# Fitting two helices against a PqqD family protein

On one loop of our target, a PqqD family protein from Streptomyces, sits a tyrosine with a broad ring for a binder to lean on. The strands beside it carry arginines, a histidine and a small hydrophobic patch.

Target sequence: MSDSAQLPAARVPRIPLNVRLRRHRGRHLAIGYEHALELSETAVFIWQRVDGRTDVATLAEAVSAEYGIGADEAAADVLELLQELAGHQLLVWEDQDGGAPA

Starting minibinder, 93 residues: HSPREELREREYRTKVRFSFIVDDVADELDIEPSIYLRVKRAVVRAIERMFENGITDIGDIWRAAKRVIREVLEEEGLDADEFLELYERLLNQ

The two are predicted to dock like this:
Amino acid sequence: MSDSAQLPAARVPRIPLNVRLRRHRGRHLAIGYEHALELSETAVFIWQRVDGRTDVATLAEAVSAEYGIGADEAAADVLELLQELAGHQLLVWEDQDGGAPA
Amino acid sequence: HSPREELREREYRTKVRFSFIVDDVADELDIEPSIYLRVKRAVVRAIERMFENGITDIGDIWRAAKRVIREVLEEEGLDADEFLELYERLLNQ
């Protein structure tokens, strides 16, 4: 029985202006003021598509298509990465008031 | 923009600029992230203190940043002079 909340999948991530993706000795690092997180190849693919206008669901579709994995697995991977970045102050969520009808 | 909003925006831009120069210098000098993140933290906090005290002149901010960069690098056993020379060059671009 699917009882999943779809609100996380509708959230839109954004990279703060103080955060950059850099390379260091062959590693990819998302780097902010106080924290860095090493990113896998898949994480870099996701990172490069975070533009402040693309929601989690759409990012997951891109991952599923690119890597040939199931939609549920892709969504879980995307959400896990984005939550980890946010916890290190390397990503913010657009604080969207969805009161306007779509 | 209100003057308060403009000052907050100036502080943000200053922190980003100075933080990115740390990244660029550290990359050039092949300094490990664990070390230069300490440098970035110190610089950002120094800038915050300067703005809190009403000091926004770039020369004063650079002087404060230079002091804290030297402190961190020396605590890590590193020679700060090469870092600071490159930093100043990039800051003046």
């Amino acid at each position: 029985m699917s009882d999943s909340a779809q609100l996380p999948a509708a959230r839109v991530p954004r990279i703060p202006l103080n955060v950059r993706l850099r390379r260091h000795r062959g590693r990819h690092l998302a780097i902010g003021y106080e924290h860095a997180l090493e990113l896998s190849e898949t994480a870099v693919f996701i990172w490069q598509r975070v533009d402040g206008r693309t929601d989690v669901a759409t990012l997951a579709e891109a991952v599923s298509a690119e890597y040939g994995i199931g939609a549920d697995e892709a969504a879980a991977d995307v959400l896990e990465l984005l939550q980890e970045l946010a916890g290190h102050q390397l990503l913010v969520w657009e604080d969207q008031d969805g009161g306007a009808p779509a | 923009h209100s003057p308060r909003e403009e000052l907050r925006e100036r502080e943000y831009r200053t922190k980003v600029r100075f933080s990115f120069i740390v990244d660029d210098v550290a990359d050039e000098l092949d300094i490990e992230p664990s070390i230069y993140l300490r440098v970035k933290r110190a610089v950002v906090r120094a800038i915050e203190r300067m703005f809190e005290n009403g000091i926004t002149d770039i020369g004063d901010i650079w002087r404060a940043a230079k002091r804290v960069i030297r402190e961190v690098l020396e605590e890590e056993g590193l020679d700060a002079d090469e870092f600071l020379e490159l930093y100043e060059r990039l800051l003046n671009q």

That tyrosine is target Y33. At the start, the binder's first two helices flanked it, while acidic residues on helix 1 and the following loop faced the target's arginines. All structures and binding outcomes here were computed, not measured. Each mutant was built on the running best and compared with it.

## 1. E32→Y and L37→H

These substitutions left the design a far weaker predicted binder. Binder loop residue E32 had formed salt bridges with target R25 and R27, while L37 on helix 2 lay against target E34, H35 and A36. The mutant could not be placed reliably, so lost charge and lost hydrophobic packing both remained possible causes.

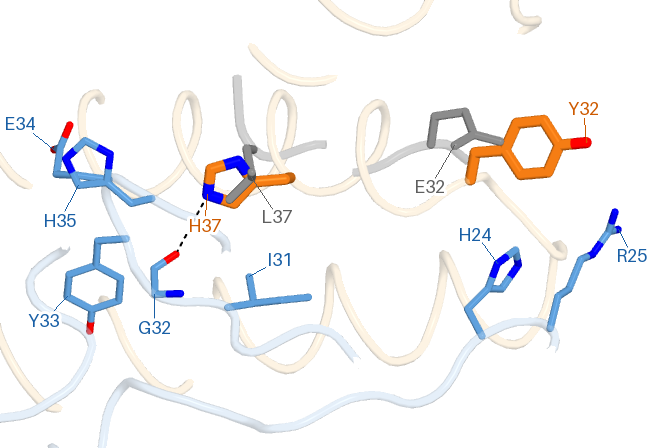
L37→H and E32→Y near target R25, E34 and H35, with old side chains gray, new ones orange and target residues blue. Here and below, any dashes link polar atoms that lie close in one sampled model; only those that persist from model to model count as bonds in the text.

## 2. K15→H, F20→M and E32→D

This mutant's predicted affinity came out far behind the running best. On helix 1, K15 had grazed target Y33, and F20 had rested against target N18 and R20, with a backbone hydrogen bond to the latter. No dependable complex emerged, though removing the ring or shortening the acid at binder position 32 could have hurt.

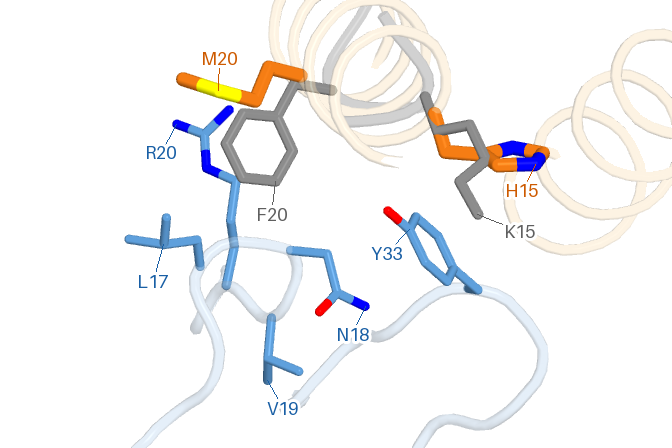
F20→M and K15→H beside target N18, R20 and Y33.

## 3. Y36→W, D57→E and A80→P

This mutant was predicted to bind more strongly and became the running best. On helix 2, Y36 had touched target I31 alone, whereas the larger tryptophan also reached target R22 and H24. Binder D27 gained a hydrogen bond to that histidine, although P33 and L37 gave up some packing.

An indole offers a wide face to arginine and histidine side chains, making it a plausible contributor. The other substitutions made no lasting target contact, but their effects were not separated.

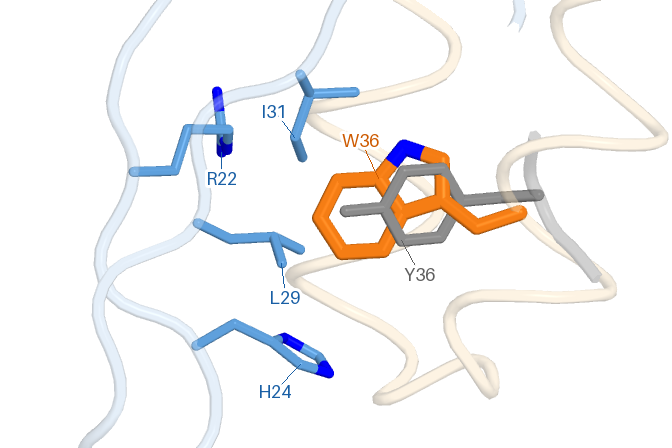
Y36→W among target R22, H24, L29 and I31.

## 4. S19→A, F20→H and L37→T

Together, these made for much weaker predicted binding. Binder S19 had touched target Y33, F20 had covered target N18 and R20, and L37 had met target H35 and A36. Making two hydrophobic contacts more polar may have been costly, but there was no trustworthy structure to check.

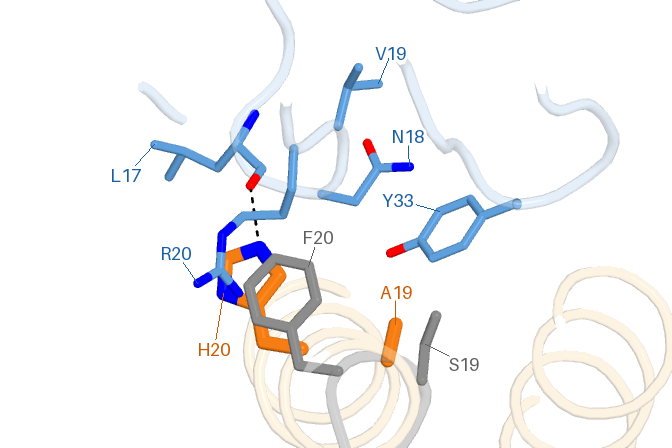
F20→H and S19→A near target N18, R20 and Y33.

## 5. F20→Y, D23→A and R41→Q

Computed affinity fell far below the running best. The substitutions added a hydroxyl to the F20 ring, removed an acid paired with target R20, and replaced a helix 2 arginine that had hydrogen-bonded to the backbone of target E34. The binder's placement was too uncertain to show which mattered.

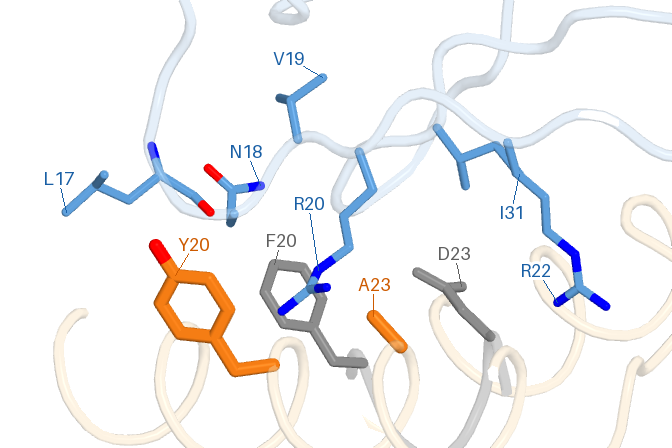
F20→Y and D23→A beside target N18, R20 and R22.

## 6. Y12→F, S19→L and K40→Q

This mutant was expected to bind more weakly than the running best. On helix 1, F12 and L19 touched additional target residues. On helix 2, Q40 kept lysine's hydrogen bond to the target G32 backbone and added one to target R20, but left target I31.

Meanwhile, binder F20 and D24 lost their polar links to target R20. The new contacts around that arginine may have displaced better ones.

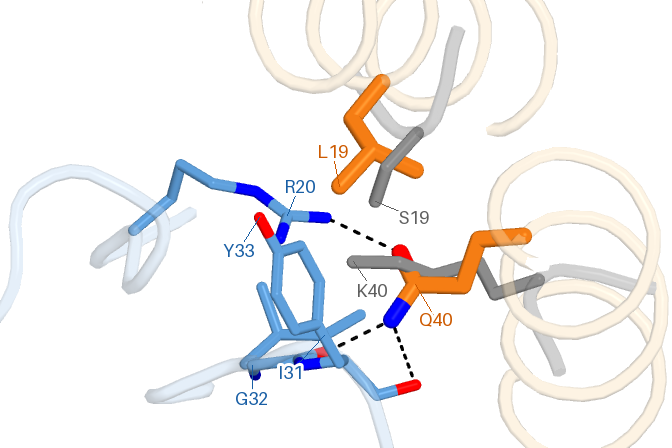
K40→Q and S19→L with target R20, I31, G32 and Y33.

## 7. Y12→V and D24→W

The pair left predicted binding about equal, and the running best stayed. Valine gave up the contact with target L17, and tryptophan merely brushed target R22, where D24 had formed salt bridges with both R20 and R22. Binder F20 and D23 also lost polar links to target R20. The contacts do not explain why this cost so little.

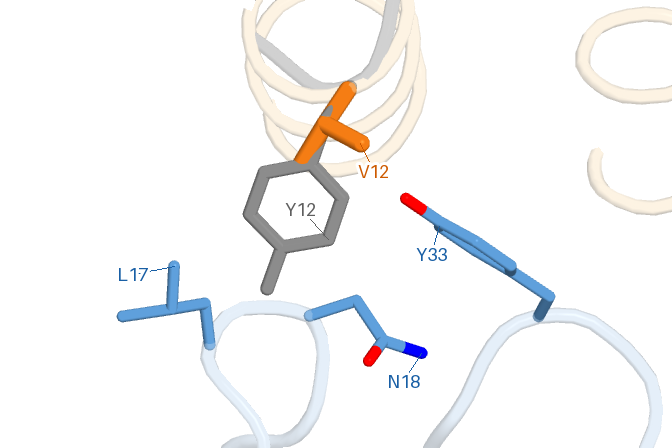
Y12→V near target L17, N18 and Y33.

## 8. D24→N and R45→G

Modelled affinity came out behind the running best. Neutral N24 traded its salt bridges for a hydrogen bond to target R22, and glycine erased the bridge from helix 2 to target E34. Since mutant 7 had tolerated losing the D24 charge, suspicion falls more on glycine, which also tends to destabilize helices.

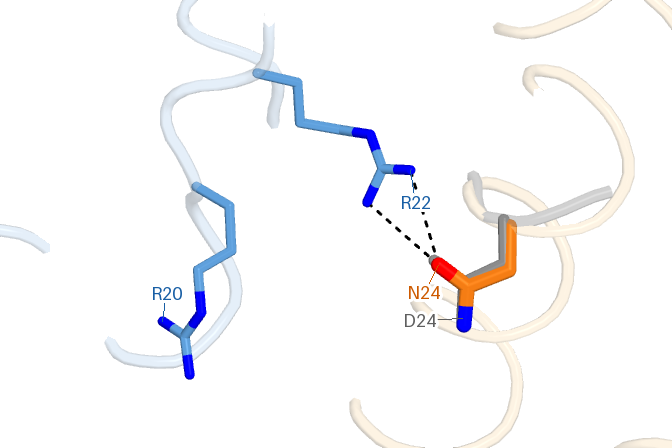
D24→N facing target R20 and R22.

## 9. F20→L, L37→K and R41→K

This combination was predicted to bind far more weakly. Leucine preserved the packing against target N18 and R20 but not the backbone hydrogen bond, and binder D23 lost its hold on target R20 and R22. On helix 2, K37 no longer met target H35, and K41 lacked the hydrogen bond to target E34. Both helices seem to have loosened.

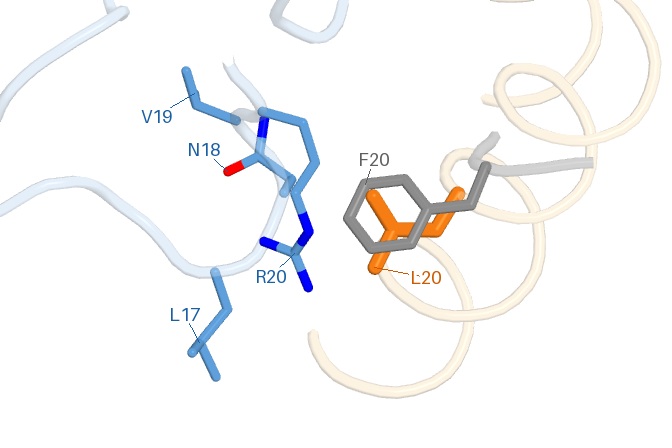
F20→L beside target N18, V19 and R20.

## 10. K15→A, E32→Y and P33→Y

These substitutions produced a much weaker binder in the prediction. Alanine scarcely reached target Y33, and replacing E32 removed a salt bridge to target R25. The tyrosine at binder position 33, at the start of helix 2, met target L29 instead of H24. That exchange apparently did not offset the losses.

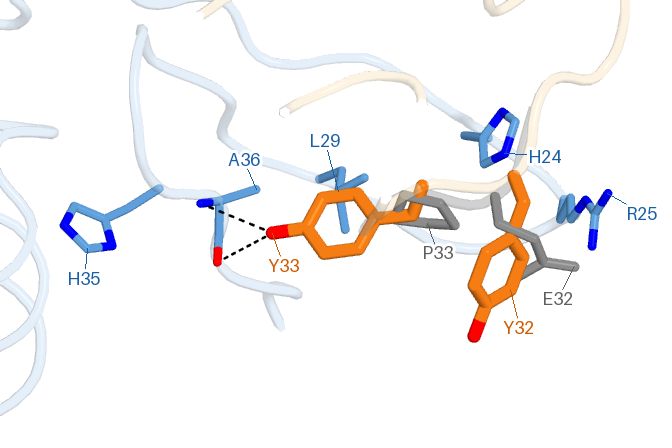
P33→Y and E32→Y near target H24, R25 and L29.

## 11. F20→M, I31→T and R41→H

Predicted affinity trailed the running best. Flexible methionine only skimmed target L17 and R20, where the flat ring had sat firmly against N18 and R20, and H41 lost the hydrogen bond to target E34. The binder loop's T31 gained a backbone hydrogen bond to target R22, seemingly too little to compensate.

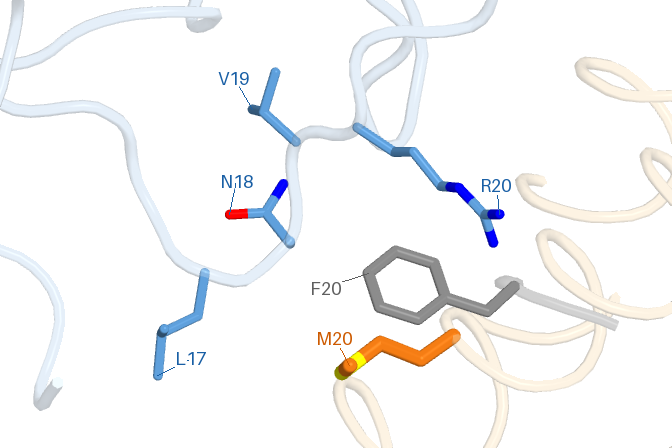
F20→M with target L17, N18 and R20.

## 12. E11→L and D27→E

This mutant was computed to bind more strongly, and both substitutions were carried forward. E27 kept its salt bridge to target R22, while the hydrogen bond to target H24 passed to binder D30. Binder P33 also regained target L29.

L11 made no stable target contact, though leucine suits a helix. Either substitution could have helped, and the contacts offer no clear cause.

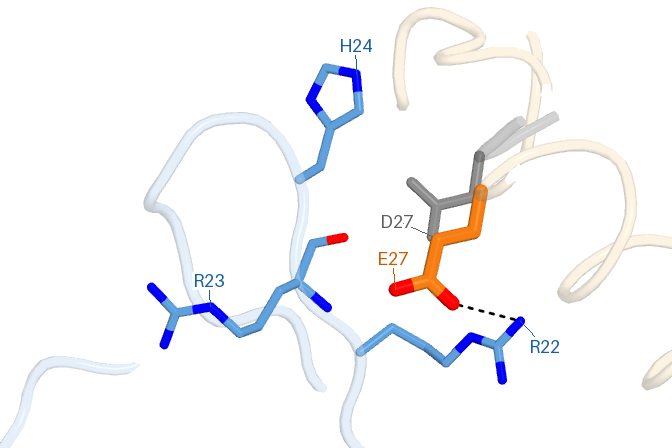
D27→E beside target R22, R23 and H24.

## 13. V16→M, L37→Y and V44→F

The trio left the design a far weaker predicted binder. Each enlarged a side chain already touching the target: V16 at target N18, L37 around target H35 and A36, and V44 at target Y33. Crowding is a reasonable guess, but no convincing bound arrangement was found.

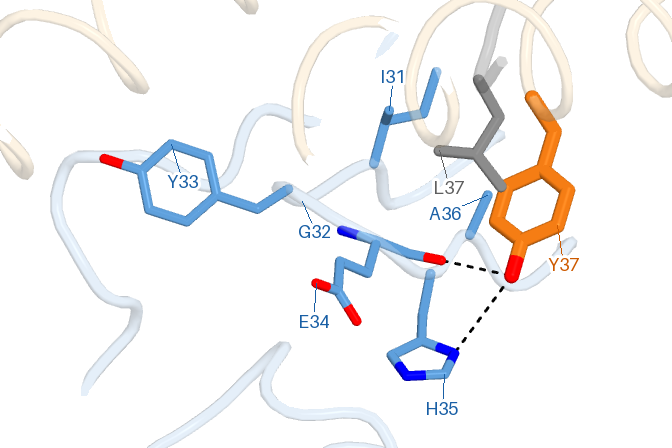
L37→Y near target I31, E34, H35 and A36.

## 14. E6→R, S34→P and L84→I

Predicted affinity came out roughly even, and the substitutions were not kept. These positions, on helices 1, 2 and 4, had no persistent target contact before or after. Binder E27 lost its packing against target R22, with little apparent effect.

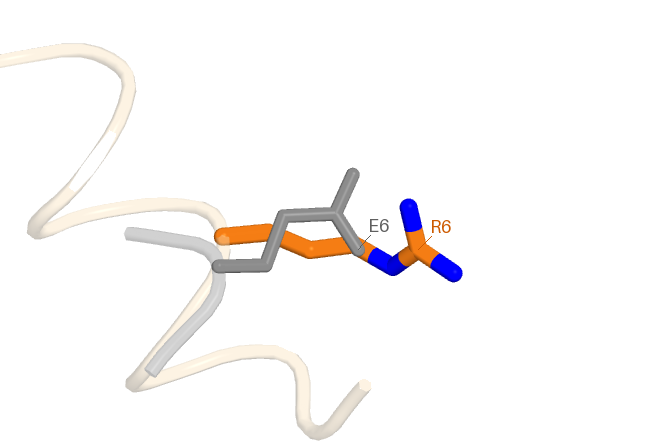
E6→R, with no target residue close enough to draw.

## 15. Y12→D, E27→D and P33→I

This mutant was predicted to bind more strongly and became the running best. Restoring D27 brought back its hydrogen bond to target H24. Binder D30 recovered a backbone hydrogen bond to target R25, and K40 settled against target Y33.

Yet D12 lost the packing on target L17 and P101, and I33 only grazed target L29 and A36. The gain may reflect better overall seating, since the new side chains alone hardly explain it.

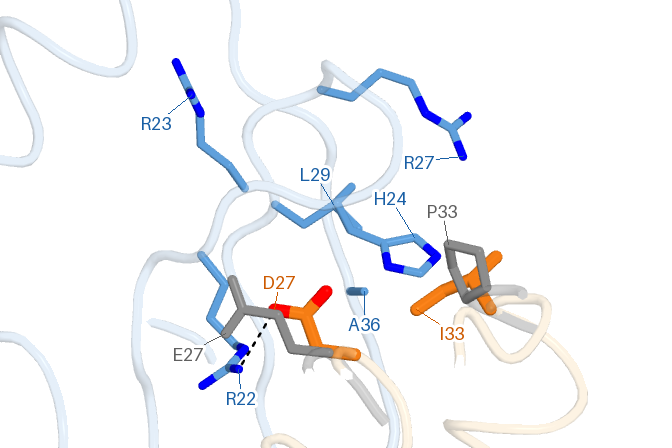
E27→D and P33→I among target R22, H24, L29 and A36.

## 16. D12→L, K40→P and R41→N

These substitutions left a weaker predicted binder. K40 had lain along target I31 and Y33 and hydrogen-bonded to the G32 backbone. Proline, which cannot donate that bond and tends to distort a helix, retained only a glancing contact with target Y33. N41 still met target E34, while L12 touched the target only lightly.

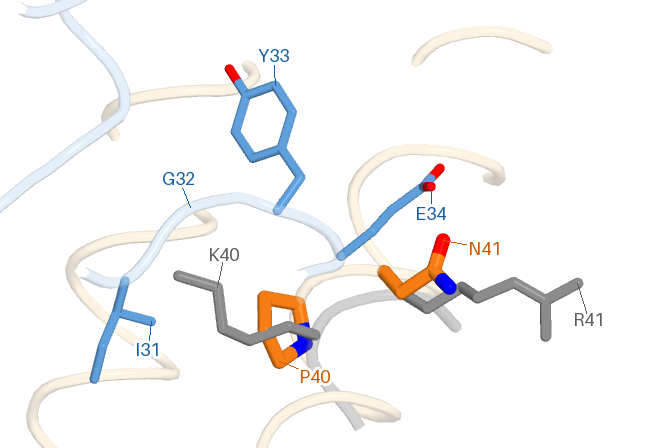
K40→P and R41→N beside target I31, G32, Y33 and E34.

## What the predictions favor

The best design overall was mutant 15, predicted to bind far better than the start. It carried E11→L, Y12→D, P33→I, Y36→W, D57→E and A80→P, with position 27 back at aspartate.

Final sequence: HSPREELRERLDRTKVRFSFIVDDVADELDIEISIWLRVKRAVVRAIERMFENGITEIGDIWRAAKRVIREVLEEEGLDPDEFLELYERLLNQ

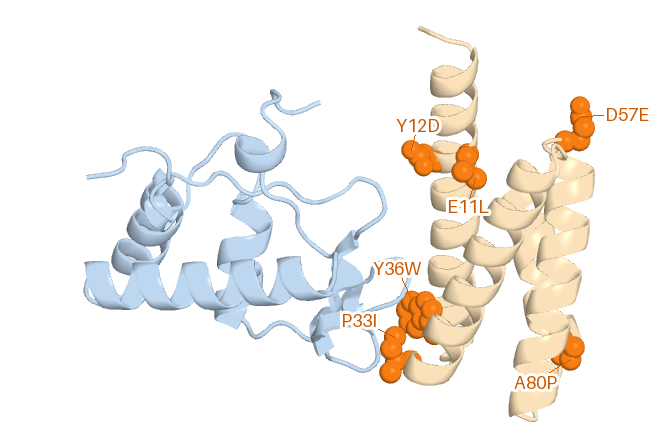
The final complex, with the target pale blue, the binder pale orange and side chains that differ from the start as orange spheres.

On helix 1, the predictions favor phenylalanine at binder position 20, against target N18 and R20, followed by acids facing the target's arginines. Either aspartate or glutamate served at position 27, opposite target R22, and loop residue D30 paired with target R25. The charge at binder position 24 and the ring at position 12 appeared dispensable.

On helix 2, they favor tryptophan at 36 across target R22, H24 and I31, leucine at 37 against target H35 and A36, lysine at 40 reaching the target G32 backbone, and arginine at 41 beside target E34. Binder K15, V16, S19 and V44 complete the surroundings of target Y33.

Substitutions always came in groups, so individual blame is uncertain. Still, every mutant that replaced binder F20, E32, L37, K40 or R41 fared worse. The predictions favor keeping those residues, and avoiding polar or bulkier side chains at 37 and glycine or proline at the contact positions further along helix 2.